# Shaping a minibinder against an Actinomadura TNT domain-containing protein

The target is a TNT domain-containing protein from Actinomadura, or possibly one domain of it: MEPAGARPAPAPGPGTRVEEEWAVTLRSRLDDLGVDPGEYRIRGDADGAWCLRYDGGRWAVYRTDGGERQGAAAFDDPAQAAAYLLGSLLMAPRRAGPIDPLDGEPPLTLLRDRHRTRLAAGTEVDRYGPPSGNMTYAARTPFARRSLPPDWERRPYHVYRLRRPLEALTGTAVPWFDQPGGGTAYLFARPVSALLADGALIEIT

The starting design is a 78-residue minibinder: NPQLVVLLFFALLFGEEALNKLAISFSTEEEREALEAAKNGSVEEMVEFIMRMSGFDEERAREILRIMLEERDRVRRR

Predicted structure:
């Protein structure tokens, strides 16, 4: 029996360069703090992530949101850049942890091509079932494209509109229950009921 | 303004001299407050500052401060 928490960090594979000690330490610290690796890039660049790159003789730290850099700073010392990145991630408006299905929701294996996305205010999502769950779909997705148990179609159905941008884990439903799937799901970090209480969602129907 | 909490964190770790090498100005009262909290603030004063600038509740603000102080101790272990 393997003890809980005994999984080591993956070893570098063939073709993977060995990172400097400060970067290894930073990744380890961020992992310990539960920060999703998708929220940052070390020696890389991605919209919606906090990035740390060597640029123009200095270590630049910034977040790109819609093509504009935010919070930009530059450092001679990579340890200071790493600390700035860490501080910026701690203050991010959303918790950077994994998003998992709540009790009673379909498992993640329902979804292929899973990745984090940021849904804009005004986006509409829907759900068959009580607001105690956290899985939704793009609004008005045909039921057969959801790959949910067939009796769930008789559950209460509501459409919700986002009042603020929200992070979600998105993916495409695989074929299941003799249904073709192919619908786009959006899994939120908290149940619909909590998002309604916060005013982040409003119920349309 | 959560960037003021990042300023507090940086001041805790590296002090005022490191901030002079960044294009970070202490021109506003809030920026001076962050530096003062880092230099002389009690745990309770820093938690209150984090809550006020970030909007986080007390539990989250205390967790953030704990993390910041752990990082300070790691950096200063020389």
């Amino acid at each position: 029996m393997e003890p809980a928490g005994a999984r080591p960090a993956p070893a570098p594979g063939p073709g993977t360069r060995v990172e400097e000690e400060w970067a290894v330490t930073l990744r380890s610290r961020l992992d310990d703090l539960g920060v999703d690796p998708g929220e940052y890039r070390i020696r890389g660049d991605a919209d919606g992530a906090w990035c740390l790159r060597y640029d123009g003789g200095r270590w630049a730290v910034y977040r790109t949101d819609g093509g504009e850099r935010q919070g930009a700073a530059a450092f001679d010392d990579p340890a200071q850049a790493a600390a700035y990145l860490l501080g910026s991630l701690l203050m991010a408006p959303r918790r950077a942890g994994p998003i998992d299905p709540l009790d009673g929701e379909p498992p993640l294996t329902l979804l292929r091509d899973r990745h984090r996305t940021r849904l804009a205010a005004g986006t509409e999502v829907d759900r068959y079932g009580p607001p105690s769950g956290n899985m939704t779909y793009a609004a008005r997705t045909p039921f057969a494209r959801r790959s949910l148990p067939p009796d769930w179609e008789r559950r209460p159905y509501h459409v919700y509109r986002l009042r603020r941008p929200l992070e979600a884990l998105t993916g495409t439903a695989v074929p299941w229950f003799d249904q073709p799937g192919g619908g786009t799901a959006y899994l939120f970090a908290r149940p619909v009921s909590a998002l309604l209480a916060d005013g982040a969602l409003i119920e349309i129907t | 303004n959560p960037q003021l909490v990042v300023l507090l964190f940086f001041a805790l770790l590296f002090g005022e001299e490191a901030l002079n090498k960044l294009a970070i100005s202490f021109s506003t009262e809030e920026e001076r407050e962050a530096l003062e909290a880092a230099k002389n603030g009690s745990v309770e004063e820093m938690v209150e500052f984090i809550m006020r600038m970030s909007g986080f509740d007390e539990e989250r603000a205390r967790e953030i401060l704990r993390i910041m102080l752990e990082e300070r101790d790691r950096v200063r272990r020389r």

The target's site is mostly helical, running from Ala79 to Met91 and including Arg29 and Leu33, with strand residues such as Phe75 alongside. The binder meets it mainly with helices 1 and 5 and its loops.

Every structure and binding verdict here comes from computation, not experiment. Each variant is built on the best design so far, called the reference, and compared with it. From here on, residues belong to the binder unless marked as the target's.

## Helix 1 and the loop beside target Phe75

Problem: Does Leu22Ile bring about stronger predicted binding than the reference?

Solution: Yes, stronger binding is predicted. This loop residue rests against target Phe75 both before and after. Isoleucine branches closer to the backbone and may fit the ring better, though the contacts do not show why. Ile22 is carried forward.

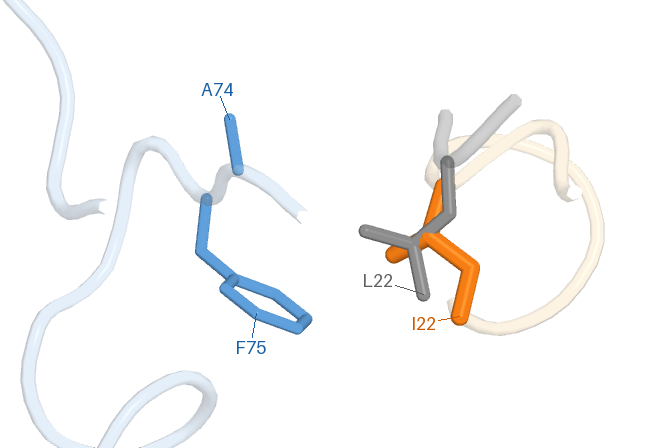
Leu22Ile beside target Ala74 and Phe75, with the old side chain gray, the new one orange and target residues blue. Here and below, any dashes link polar atoms that lie close in one sampled model; the discussion ignores those that don't recur across predictions.

Problem: Is the variant with Val6Met and Phe14Ser expected to bind less or more avidly?

Solution: Less avidly, in the model. In helix 1, Met6 keeps valine's contacts with target Tyr84, Gly87 and Met91 and adds Ser88. But where Phe14 lies against target Gln80 and Ala83, serine only grazes Gln80. The binder shifts, trading several contacts and losing Gln3's hydrogen bond to target Tyr84. Either edit could be responsible, and neither is kept.

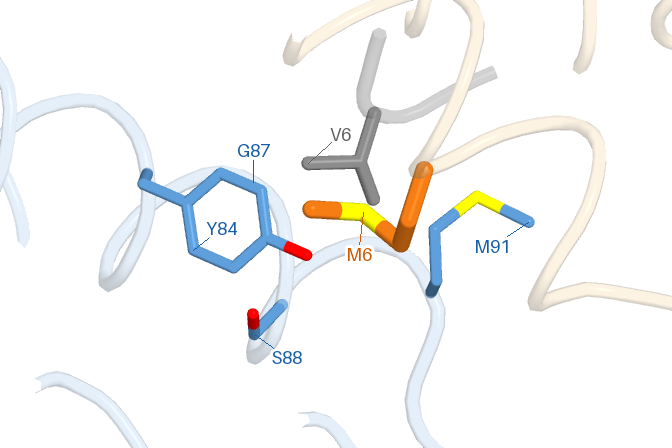
Val6Met with target Tyr84, Gly87, Ser88 and Met91.

## Target Arg29 and the surface around Leu86

Problem: What happens to binding when the binder carries Glu70Ala and Glu71Ala?

Solution: Predicted binding deteriorates sharply. Both helix 5 glutamates form salt bridges with target Arg29, and Glu71 also leans on that arginine and target Leu86. Neither alanine makes a lasting contact. Leaving the positive charge without these partners is the likely cost.

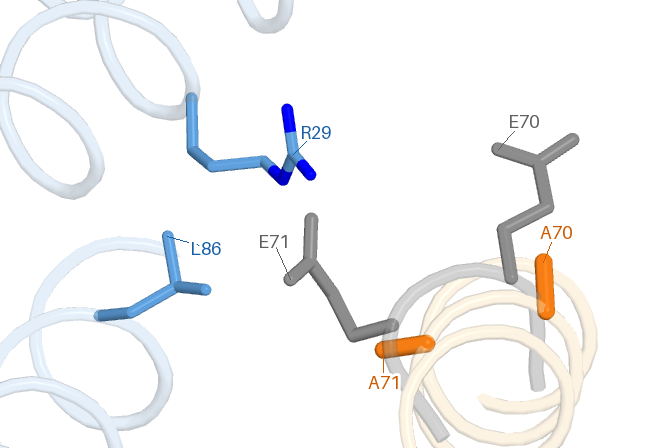
Glu70Ala and Glu71Ala with target Arg29 and Leu86.

Problem: Does the version with Phe9Leu and Phe14Tyr improve on the reference?

Solution: No, modelled binding declines. Phe9 in helix 1 covers target Ala83, Leu86 and Gly87, which leucine only brushes. Tyr14 preserves the contacts with target Gln80 and Ala83. Suspicion therefore falls on position 9, where small target residues seem to leave room for a broad ring.

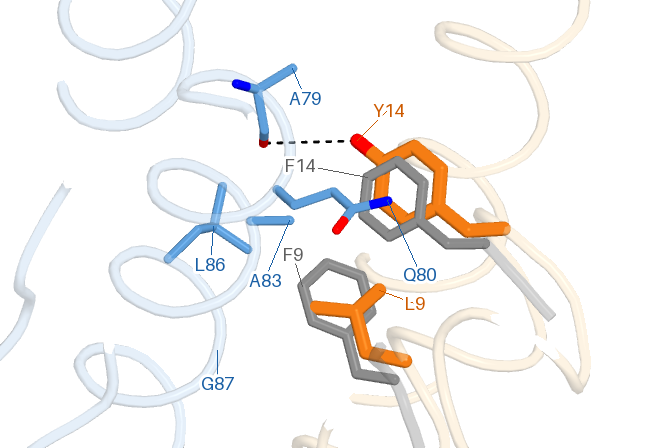
Phe9Leu and Phe14Tyr with target Ala79, Gln80, Ala83, Leu86 and Gly87.

Problem: Do Phe14Glu and Glu71Asp strengthen binding?

Solution: No, predicted binding weakens greatly. Glu14 hardly reaches target Gln80 and loses Ala83. Asp71 keeps the salt bridge to target Arg29 but, being one carbon shorter, no longer nestles against it or target Leu86. Charge alone apparently cannot make up for the packing lost at these two positions.

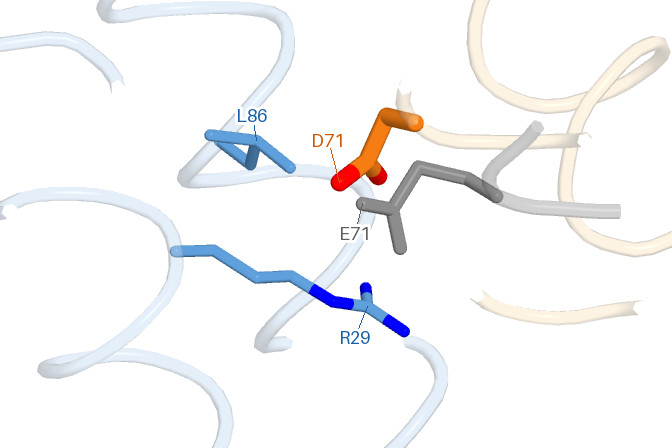
Glu71Asp with target Arg29 and Leu86.

## Helix 1, helix 5 and the loop at target Met91

Problem: Should Phe9Ile with Ile67Arg bind less or more avidly?

Solution: Far less avidly, by prediction. The reference sets Phe9 against target Ala83, Leu86 and Gly87, and Ile67 of helix 5 against target Leu33 and Leu90. The variant has no reliable placement, so its contacts are unknown. Losing a ring and putting a charge against leucines could both hurt.

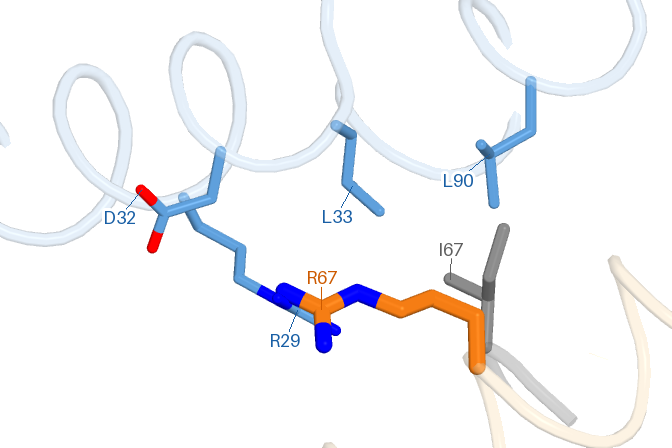
Ile67Arg, laid onto the earlier design's pose, with target Arg29, Asp32, Leu33 and Leu90.

Problem: What becomes of binding with Gln3Leu and Glu71Trp?

Solution: Computed binding falls steeply, and the model cannot dock the variant with confidence. Leucine cannot reproduce the hydrogen bond from Gln3, in helix 1, to target Tyr84. Tryptophan cannot form Glu71's salt bridge to target Arg29. Either loss may contribute.

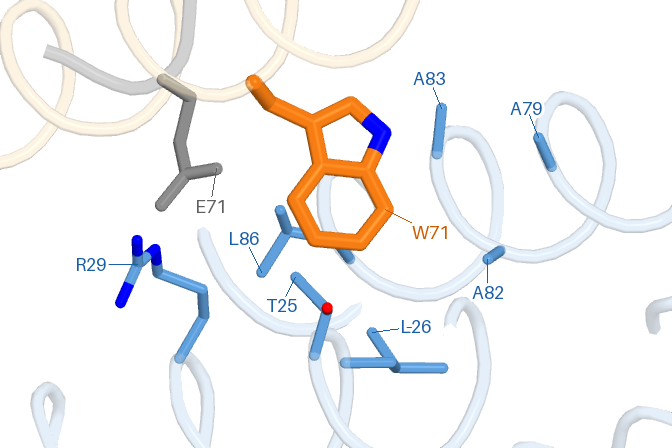
Glu71Trp with nearby target residues, including Thr25, Arg29, Ala83 and Leu86.

Problem: Compared with the reference, does Phe56Leu improve binding?

Solution: No, predicted binding is about on a par. Phe56, in a loop, rests on target Met91, while leucine scarcely meets it. Glu70's salt bridge to target Arg29 also disappears. Neither contact seems essential, but with no gain the reference stands.

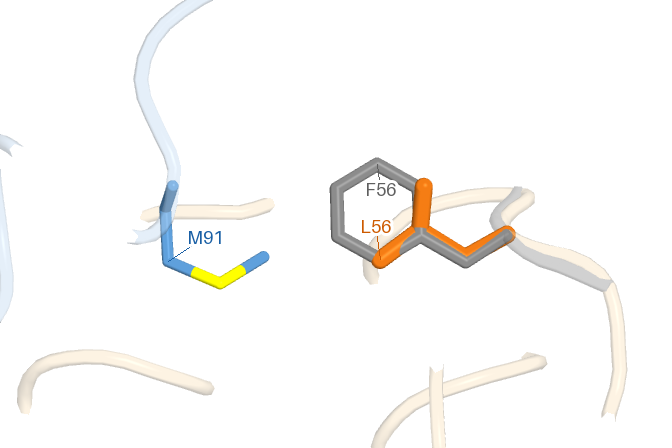
Phe56Leu beside target Met91, with the old binder laid onto the new pose.

Problem: Do Gln3Trp and Glu71Gln bring about stronger binding?

Solution: No, much weaker binding is predicted, and the binder's placement is uncertain. Glutamine has glutamate's length without its charge, so it cannot form a salt bridge to target Arg29. Bulky Trp3 may also disturb the hydrogen bonding at target Tyr84. The two effects cannot be separated.

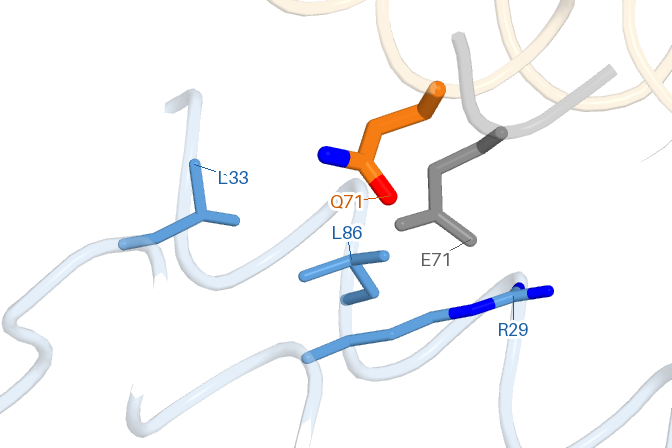
Glu71Gln with target Arg29, Leu33 and Leu86.

Problem: Will the variant with Leu13Tyr and Ile67Glu bind less or more avidly?

Solution: Much less avidly, the model says. Tyr13 in helix 1 turns a glancing contact with target Ala83 into a firm one. Glu67, however, leaves target Leu33 and only skims target Leu90 and Arg94. Pro2 and Val6 lose target Met91, and Glu70 loses its salt bridge. A carboxylate probably suits the leucine patch poorly.

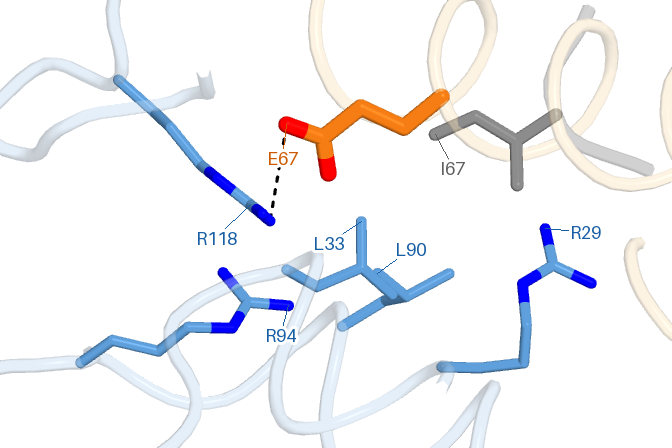
Ile67Glu with target Arg29, Leu33, Leu90, Arg94 and Arg118.

## The surface around target Leu90

Problem: What happens with Glu63Thr and Ile64Trp, both in helix 5?

Solution: Binding is predicted to deteriorate badly. Position 63 has no stable target contact either way. Ile64 lies on target Leu90, whereas tryptophan spreads over target Gly87, Leu90 and Met91 and hydrogen-bonds to Gly87's backbone. Gln3 also gains a hydrogen bond to target Ser88. These added contacts do not explain the decline, although the large ring might crowd the interface.

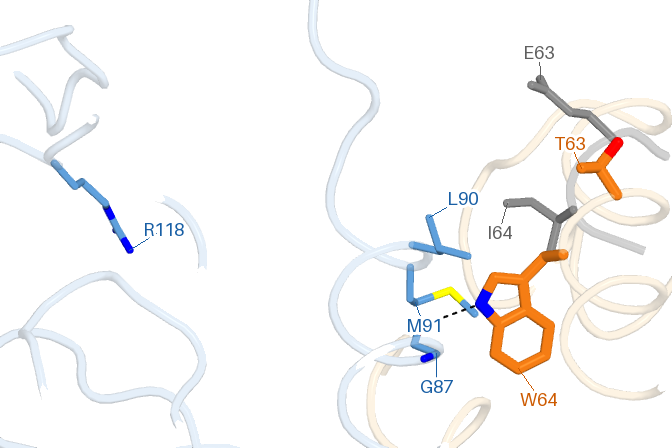
Glu63Thr and Ile64Trp with target Gly87, Leu90, Met91 and Arg118.

Problem: Does the version with Phe56Trp and Glu63Pro bind better?

Solution: No, modelled binding declines greatly. Trp56 still meets target Met91, position 63 remains out of steady contact, and Arg60 even loses a like-charge approach to target Arg94. The contacts offer no explanation, but proline lacks a backbone amide hydrogen and may disrupt helix 5.

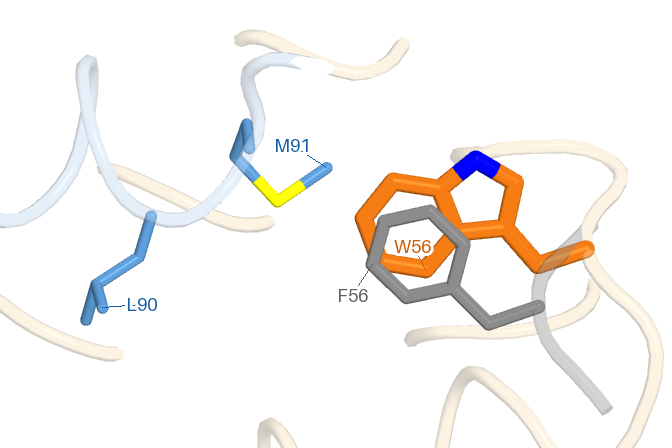
Phe56Trp with target Leu90 and Met91.

Problem: Do Glu63Leu and Ile67Val give stronger binding?

Solution: No, predicted binding weakens. Leu63, like the glutamate, makes no lasting contact, and Val67 retains target Leu33 and Leu90. With the partners unchanged, the cause is unclear. Valine may fill the space less fully, or Glu63 may help at a distance.

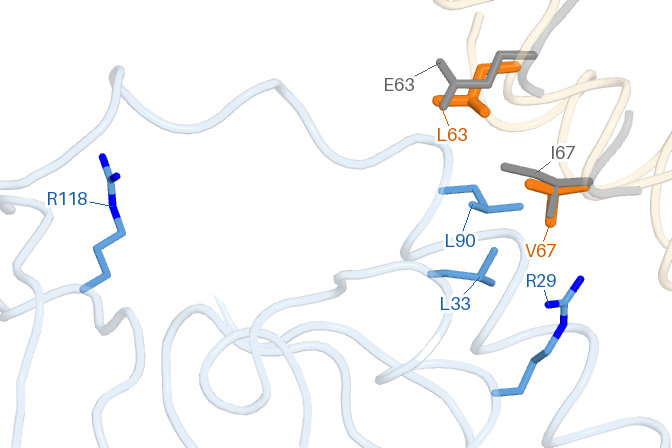
Glu63Leu and Ile67Val with target Arg29, Leu33, Leu90 and Arg118.

## Helix 1 and the loop along the target's strands

Problem: Is the variant with Phe14Tyr and Ile24Thr expected to bind less or more avidly?

Solution: More avidly, by prediction. Tyr14 keeps target Gln80 and Ala83. In the loop, position 24 gives up target Tyr84 and lightly touches target Ala72 and Ala73. Gln3 gains packing on target Trp50 and a hydrogen bond to target Ser88, and Lys21's backbone bonds to target Arg58, although Glu70 loses its salt bridge. The binder may settle more favorably, but neither edit can take sole credit. Both are carried forward.

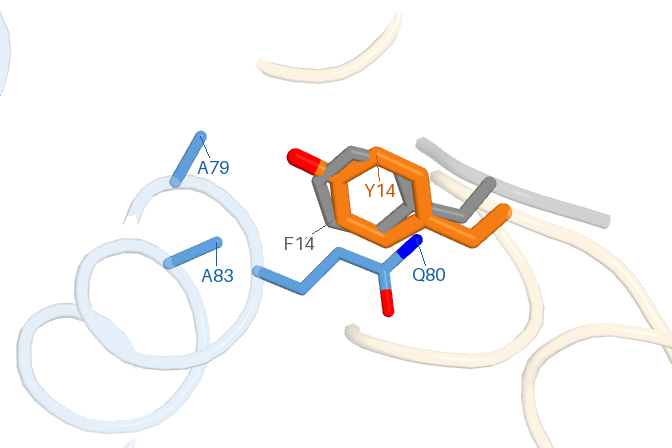
Phe14Tyr with target Ala79, Gln80 and Ala83.

Problem: What happens to binding with Val5Ser and Thr24Ser?

Solution: Computed binding deteriorates. Ser5 in helix 1 still meets target Met91, while Ser24 loses threonine's light contacts. Some packing appears elsewhere, but hydrogen bonds vanish between Lys21 and target Arg58, Ala23 and target Ala74, and Arg60 and target Leu90. Those losses may outweigh the gains, and the reference stays.

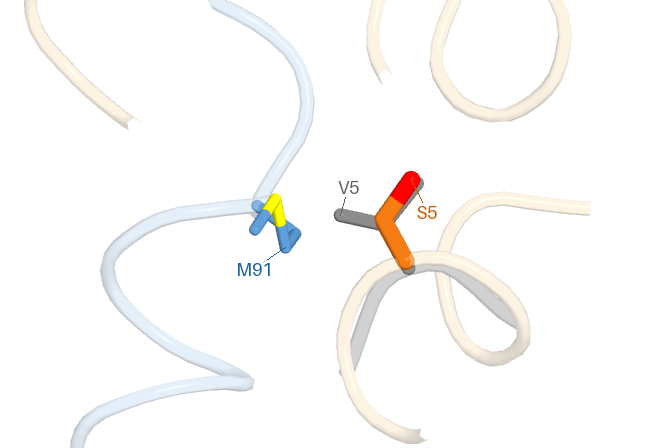
Val5Ser beside target Met91.

## What the whole interface asks for

The best design carries Phe14Tyr, Leu22Ile and Ile24Thr, has a confidently modelled interface, and is predicted to bind better than the start: NPQLVVLLFFALLYGEEALNKIATSFSTEEEREALEAAKNGSVEEMVEFIMRMSGFDEERAREILRIMLEERDRVRRR

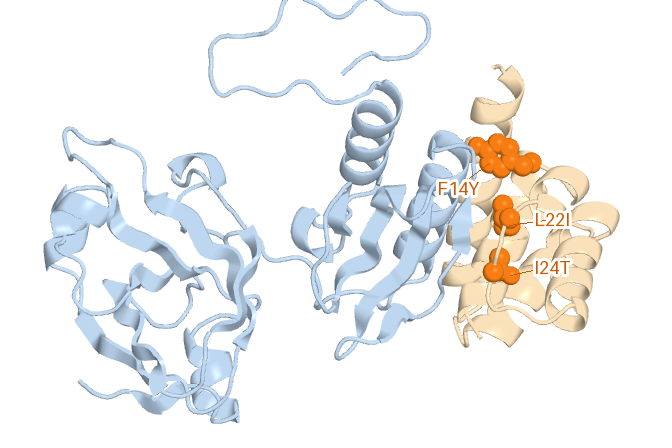
The final complex, with the target pale blue, the binder pale orange and side chains that differ from the start as orange spheres.

Most edits come in pairs, so most preferences are inferences. Along helix 1, the predictions favor aromatic rings at positions 9, 10 and 14 against target Phe75 and the Gln80 to Gly87 stretch. They also favor keeping Gln3 for hydrogen bonds to target Tyr84 and Ser88, and small hydrophobic residues at 5 and 6 against target Met91. In the loop, they prefer Ile22 on target Phe75, with Thr24 as Tyr14's companion.

In helix 5, the predictions favor isoleucines at 64 and 67 on the target's leucine patch, and Glu71, which offers target Arg29 both charge and reach. Glu70's salt bridge and the ring at 56 appear more dispensable. They argue against serine or glutamate at 14, smaller side chains at 9, charge at 67, tryptophan at 64, and replacing Glu71 or Glu63, especially the latter with proline.